The binder in this study covers a mixed surface of YceD, the large ribosomal RNA subunit accumulation protein of Gammaproteobacteria. Helices supply both charged and hydrophobic side chains, a strand offers backbone hydrogen-bonding groups, and loops complete the site.

Target sequence: MDELPEYIYPARLAGQGRRLRGLMRLANMARLAEWIETRDGSVAVEAAFFDTDEGLHRAHGEVSGTLTVRCQRCMEPMELPVRSGLKLQFVEEASKIEPEDDYEIVRMTRGPTSLLEVIEDELILALPMAPMHPEGRCSATSTTQSSKSPLAEASEPLRGH

The starting design is a 65-residue minibinder: NIFARWSESRQRQQRRYLERAYRRGGKGRSLREFIQRNRETLEEMAAATKDEDFRRFLEELLRRQ

Co-folded model of the target and the binder:
Amino acid sequence: MDELPEYIYPARLAGQGRRLRGLMRLANMARLAEWIETRDGSVAVEAAFFDTDEGLHRAHGEVSGTLTVRCQRCMEPMELPVRSGLKLQFVEEASKIEPEDDYEIVRMTRGPTSLLEVIEDELILALPMAPMHPEGRCSATSTTQSSKSPLAEASEPLRGH
Amino acid sequence: NIFARWSESRQRQQRRYLERAYRRGGKGRSLREFIQRNRETLEEMAAATKDEDFRRFLEELLRRQ
Repeated sequence: MDELPEYIYPARLAGQGRRLRGLMRLANMARLAEWIETRDGSVAVEAAFFDTDEGLHRAHGEVSGTLTVRCQRCMEPMELPVRSGLKLQFVEEASKIEPEDDYEIVRMTRGPTSLLEVIEDELILALPMAPMHPEGRCSATSTTQSSKSPLAEASEPLRGH
Repeated sequence: NIFARWSESRQRQQRRYLERAYRRGGKGRSLREFIQRNRETLEEMAAATKDEDFRRFLEELLRRQ
């Protein structure tokens, strides 16, 4: 798949009934980078733009991929598949329109609109606040050097529930 | 209590993101689902934070569902 542009004109795409399908590189997502362990790779983005009968500019689509995050239990990397639906409504910057039916409002300025920023926001909100390996999947033998029961060195032993 | 295990840097990062997301959308599906998935963590943060402005923000966030 081809790489998608970072910037788009949503009202134009919606008026044309355009569909975008391609990749967006994680390396270009500086805000998401604060939440992930590596910036290698891309996410797949699909978005169909359309105008409603009332003249609203909307897009339906999906973003999907695999992110590497840090498990908050064992502090080792973990692969996190993400798949989020997109329901977007593009409005003028000064608009006071409230979203309907689960649409996210994206405010358009006079220039192009950052598709990258929209996708980056969606990805960040798709992450759990505290990602963790499924129970039992934290490896006791990864890079941890605990040679004895980890409980022997903890201040409050197991009864400290 | 996941909040207690986070570094100060991570706590500030999460706060910054939550505040931006709320200001931008407020009622969007993605923010609502995020709040639902993370409700307990958000409640723990609200109970533990010493920053009164941040506590009020978290309480408002949790009210909107």

All structures here are computed, and every outcome reflects how a prediction scores the interface, with nothing measured.

The binder's first helix runs past target R31, E34, W35, D121 and I124. Its second reaches from target D102 and E104 past L125 to the loop bearing M129, which the binder's N-terminal loop also touches. Each mutant changes one binder residue in the running best, initially the starting design.

Q13→L, in the first helix, comes out far ahead in the prediction. The glutamine lies against target E34 and W35 and hydrogen-bonds to the side chain and backbone of E34. Leucine gives up those bonds but keeps both neighbours, while binder Y17 gains a hydrogen bond to E34. A nonpolar, helix-friendly side chain probably suits the tryptophan ring better than an amide does. This mutant becomes the running best.

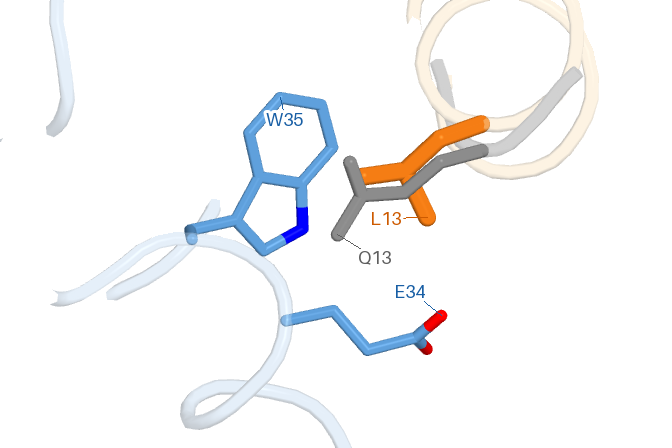
Q13→L beside target E34 and W35, with the old side chain gray, the new one orange and target residues blue. Here and below, any dashes link polar atoms that lie close in one sampled model; some don't hold up in repeat predictions, and the text doesn't count them.

G28→T, in the loop between the helices, is inferior by the score. Glycine only grazes target Y103 and E104, and threonine only E104. The binder shifts, bringing its S30 against target L125 but breaking the salt bridge from its K27 to target E98. A β-branched residue may fit this turn poorly, so the mutation is dropped.

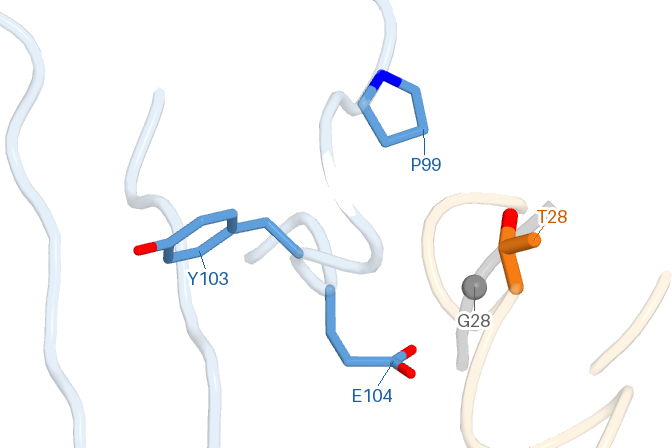
G28→T with target P99, Y103 and E104.

R5→Q leaves the score essentially unchanged. In the N-terminal loop, the arginine hydrogen-bonds to the backbone of target Q72 and touches E156, whereas glutamine finds no lasting partner. Those contacts appear dispensable, but without a gain the running best keeps R5.

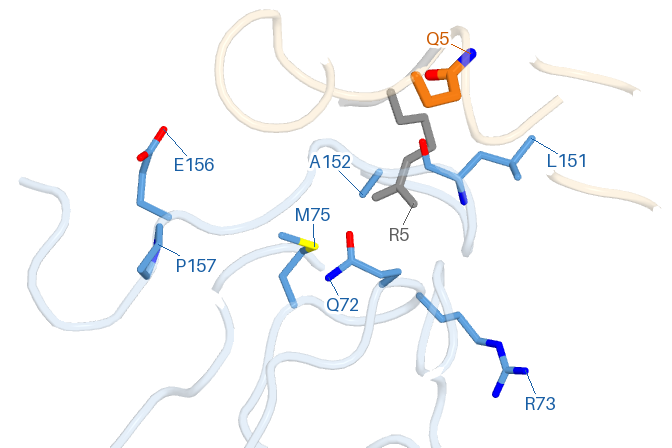
R5→Q with target Q72, R73, M75, L151, A152, E156 and P157.

Next door, W6→N falls far behind in the prediction. The tryptophan rests against target M129, and with asparagine the binder cannot be placed reliably, so there are no new contacts to read. A small amide is plausibly a poor substitute for a broad ring beside methionine. W6 stays.

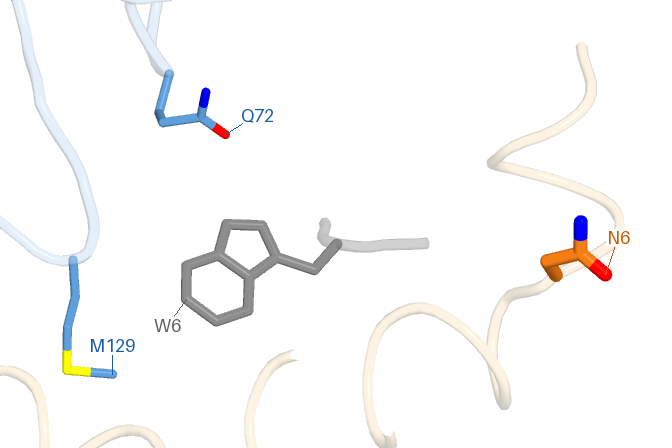
W6→N near target Q72 and M129, with the mutant laid onto the earlier design's pose.

R29→L, at the start of the second helix, is far inferior by the score. The arginine touches target D102 and hydrogen-bonds to the backbone of G85, while its own backbone bonds to E104. This mutant's placement is also uncertain. Leucine could in principle keep the main-chain bond, which suggests that the long, positive side chain matters in this acidic region. R29 is retained.

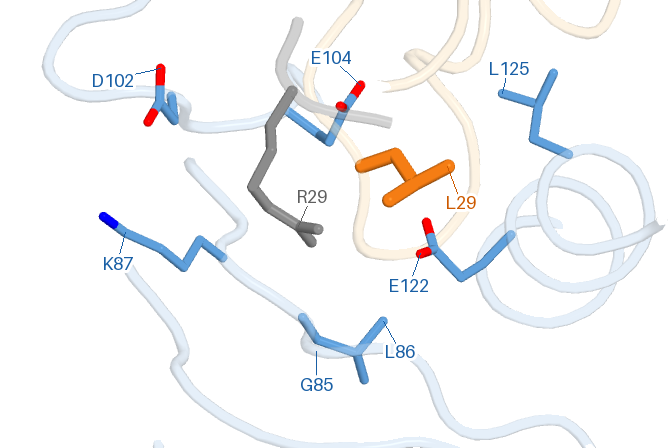
R29→L overlaid on the earlier design's pose, with target G85, L86, K87, D102, E104, E122 and L125.

With Y17→E, in the first helix, the design comes out ahead. Tyrosine contacts target R31, W35 and I124 and hydrogen-bonds to E34. Glutamate stays against I124 and forms a salt bridge with R31, although it also sits near the like-charged D121. Shedding the bulky ring may help, but this comparison cannot separate size from charge. E17 enters the running best.

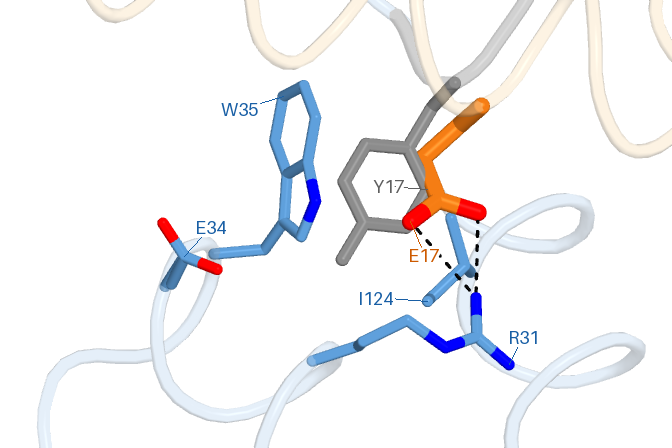
Y17→E among target R31, E34, W35 and I124.

Q14→H, a turn earlier in that helix, is superior by the score. Both residues lie against target W35 and M129, and a flat imidazole may fit between them better than a flexible amide. Elsewhere, binder W6 gains contact with target A130 and binder R10 with Q72, so the benefit may be partly indirect. H14 is carried forward alongside L13 and E17.

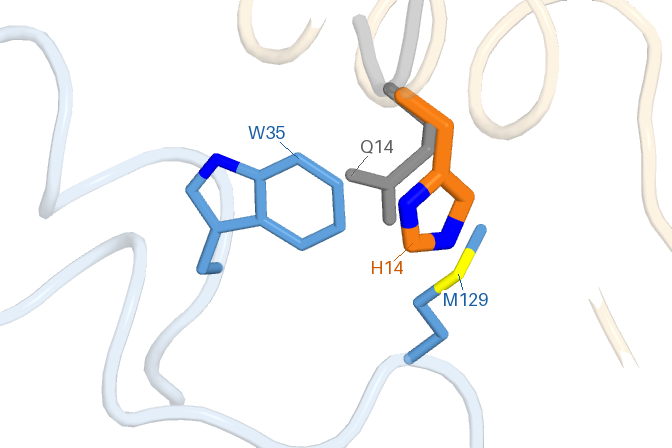
Q14→H with target W35 and M129.

F34→K, in the binder's second helix, comes out level in the prediction. Phenylalanine covers target L125 and M129. Lysine does too, and adds hydrogen bonds to the backbone of I124 and L127. Binder S30 gains contact with L125, while binder R37 loses its bond to that residue's backbone. Lysine's hydrocarbon stem seems able to stand in for the ring, but F34 is kept.

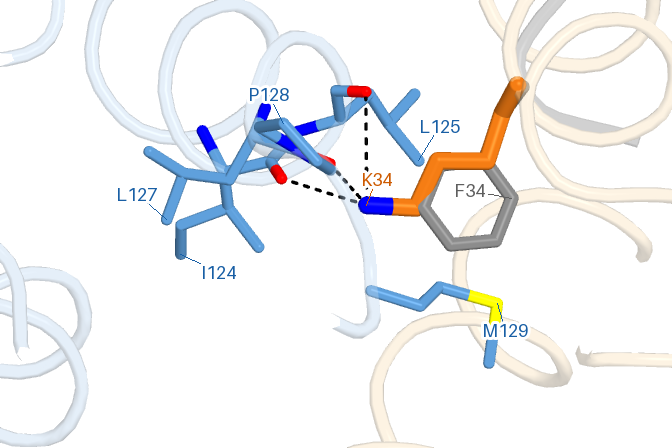
F34→K with target I124, L125, L127, P128 and M129.

S30→K makes no real difference to the score. Near the start of the second helix, serine hydrogen-bonds to target E104 and E122. Lysine keeps the main-chain bond to E104, forms a salt bridge with E122 and bonds to S84 and the backbone of G85. However, binder R32 loses its salt bridge with target D102. The gains and losses may cancel, and S30 remains.

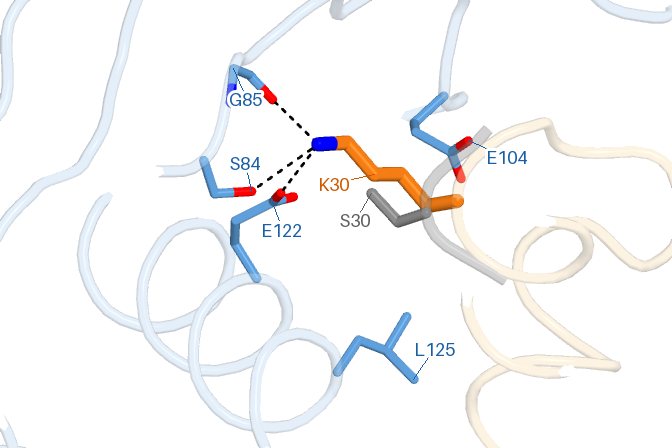
S30→K with target S84, G85, E104, E122 and L125.

E17→D scores about the same as the running best. The glutamate, which here touches target W35 as well as I124, is salt-bridged to R31. The shorter aspartate loses that bridge, hydrogen-bonds to W35 and stays against I124, while binder R16 now touches R31 and bonds to its backbone. The bridge therefore looks replaceable, though E17 stays.

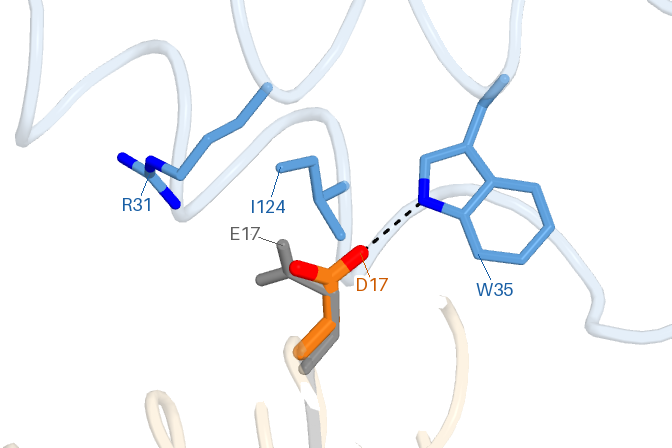
E17→D with target R31, W35 and I124.

R10→K, in the first helix, comes out behind. Arginine touches target W35 and Q72 and hydrogen-bonds to the backbone of M129, and lysine keeps only the W35 contact. Binder W6 also loses its hold on Q72 and A130, though binder R20 settles against target E117 and D121. Since the charge is unchanged, the reach and bonding geometry of the guanidinium group are probably what count. R10 is retained.

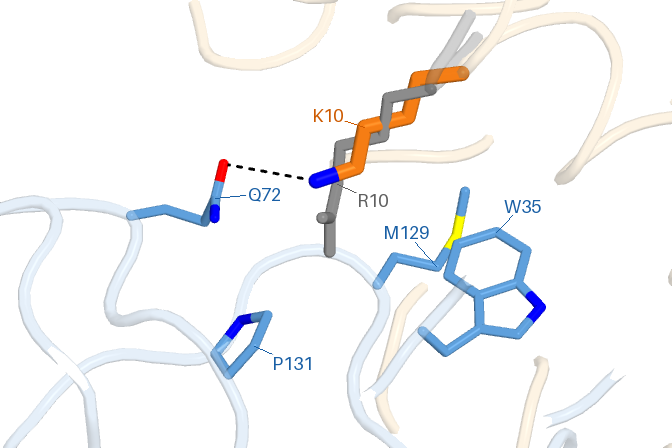
R10→K with target W35, Q72, M129 and P131.

For R16→Q, also in the first helix, the prediction is a tie. Arginine forms a salt bridge with target E34 but sits close to the positive R31, and glutamine makes no persistent contact. Removing an attraction and a repulsion together may leave little net effect. The mutation is not adopted.

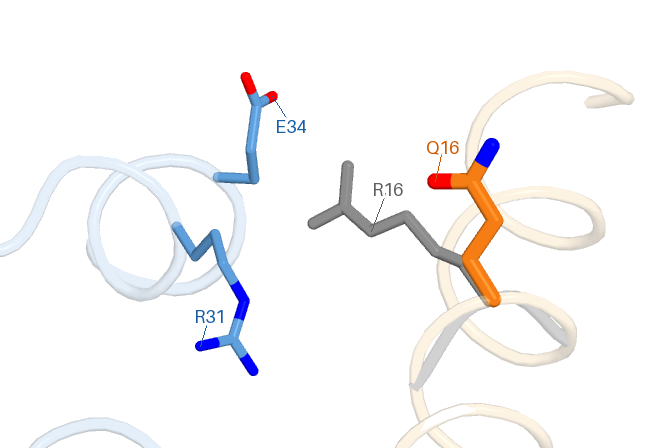
R16→Q near target R31 and E34.

E17→Q proves far inferior by the score. Glutamine still touches target W35 and I124 but lacks the salt bridge to R31, and binder R16 is no longer close to R31. Aspartate lost the same bridge without penalty, so the contacts do not explain a drop this large. The running best keeps its glutamate.

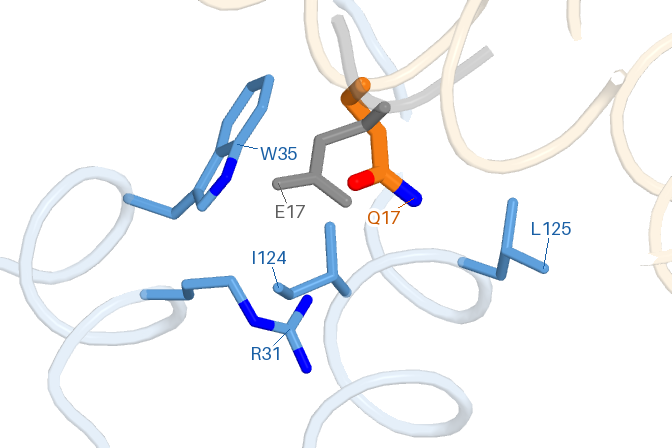
E17→Q with target R31, W35, I124 and L125.

T41→V, in the second helix, neither gains nor loses in the prediction. These similarly shaped side chains both lie against target M129, suggesting that the hydroxyl contributes little. T41 stays.

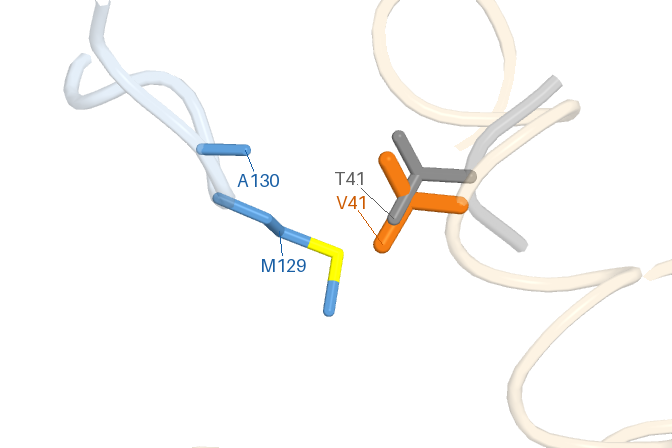
T41→V beside target M129 and A130.

G28→S is on a par with the running best. Where glycine brushes target Y103 and E104, serine hydrogen-bonds to E104. The loop thus accepts a small side chain, consistent with threonine's branching being the earlier problem. Glycine is kept.

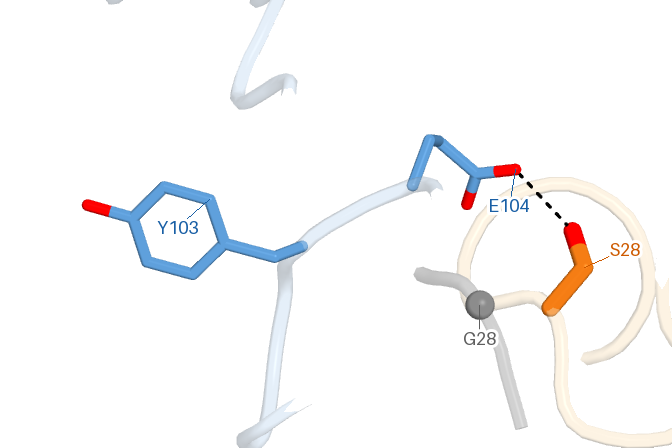
G28→S beside target Y103 and E104.

R37→M barely moves the score. In the second helix, arginine's hydrogen bond to the backbone of target L125 gives way to a methionine contact with P128. Binder R10 loses touch with target Q72, and binder R16 loses its bridge to E34. Either long side chain seems acceptable, and R37 remains.

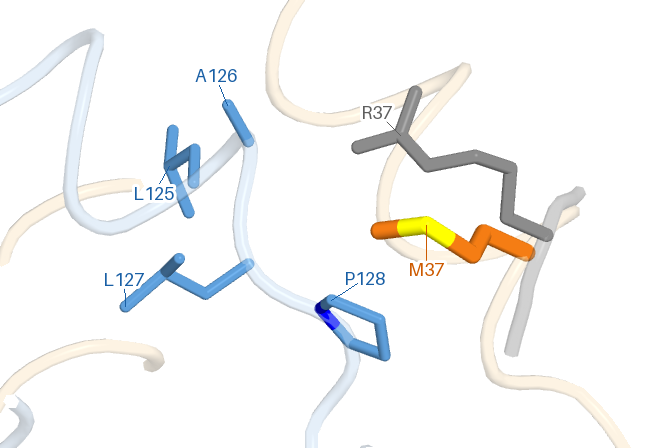
R37→M with target L125, A126, L127 and P128.

E17→V comes out roughly even. Valine touches target W35 and I124 without any bridge to R31. Binder R29 gains a salt bridge with target E122, while binder R16 parts from both R31 and E34. Negative charge at position 17 is evidently not required, and because valine and glutamine touch the same residues, their different outcomes remain unexplained. E17 is left in place.

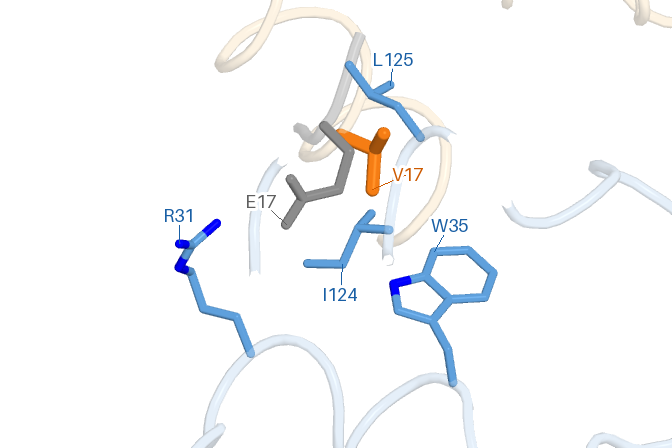
E17→V with target R31, W35, I124 and L125.

N38→W, in the second helix, lands far behind in the prediction. Asparagine rests against target M129 and hydrogen-bonds to its backbone, whereas tryptophan keeps the contact without the bond. The binder moves, its R37 losing the bond to target L125 and its R16 leaving R31. The ring is probably too large for this spot, although the lost hydrogen bond may matter too. The mutation is discarded.

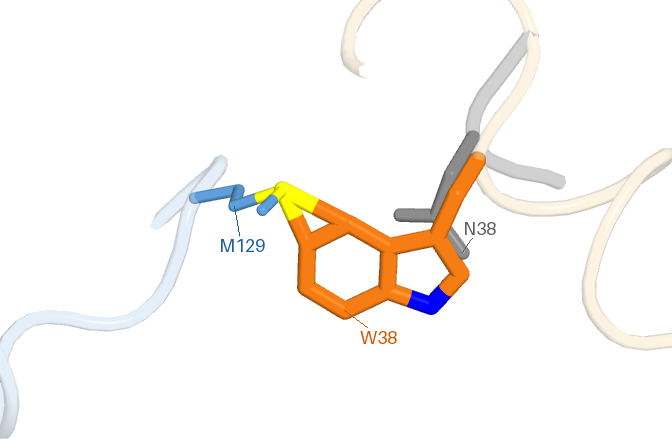
N38→W at target M129, with the old binder laid onto the new pose.

The best design overall combines Q13→L, Y17→E and Q14→H, all in the first helix. It is far superior to the start by the score, and its interface is predicted with confidence.

Final sequence: NIFARWSESRQRLHRRELERAYRRGGKGRSLREFIQRNRETLEEMAAATKDEDFRRFLEELLRRQ

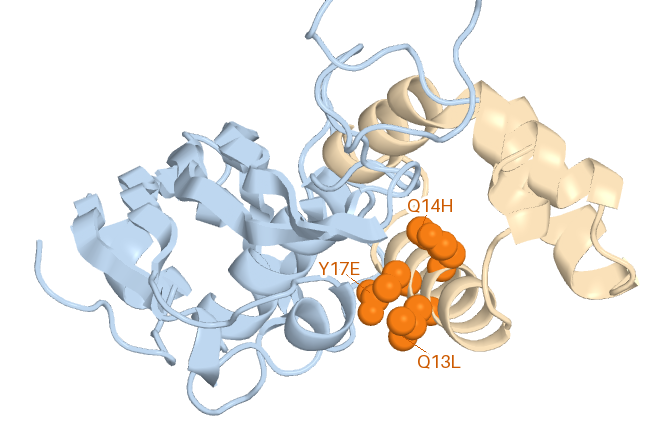
The whole final complex, with the target pale blue, the binder pale orange and the side chains that differ from the start as orange spheres.

The predictions favor a binder that covers target W35 and M129 closely. Against W35, they prefer leucine at binder position 13 and histidine at 14 to glutamine. Around M129, they favor tryptophan at 6, arginine at 10 and a compact hydrogen-bonding asparagine at 38, with binder F34, T41, L42 and M45 completing the cover. By target D102 and E104, they favor arginine at 29. Position 17, facing target W35 and I124, does comparably well with glutamate, aspartate or valine, while positions 5, 16, 30, 34, 37 and 41 each tolerate the one alternative tried.

The predicted choices to avoid are asparagine at 6, lysine at 10, tyrosine or glutamine at 17, threonine at 28, leucine at 29 and tryptophan at 38. Extra polar contacts, such as those made by lysine at 30 or 34, do not by themselves raise the computed standing of a design.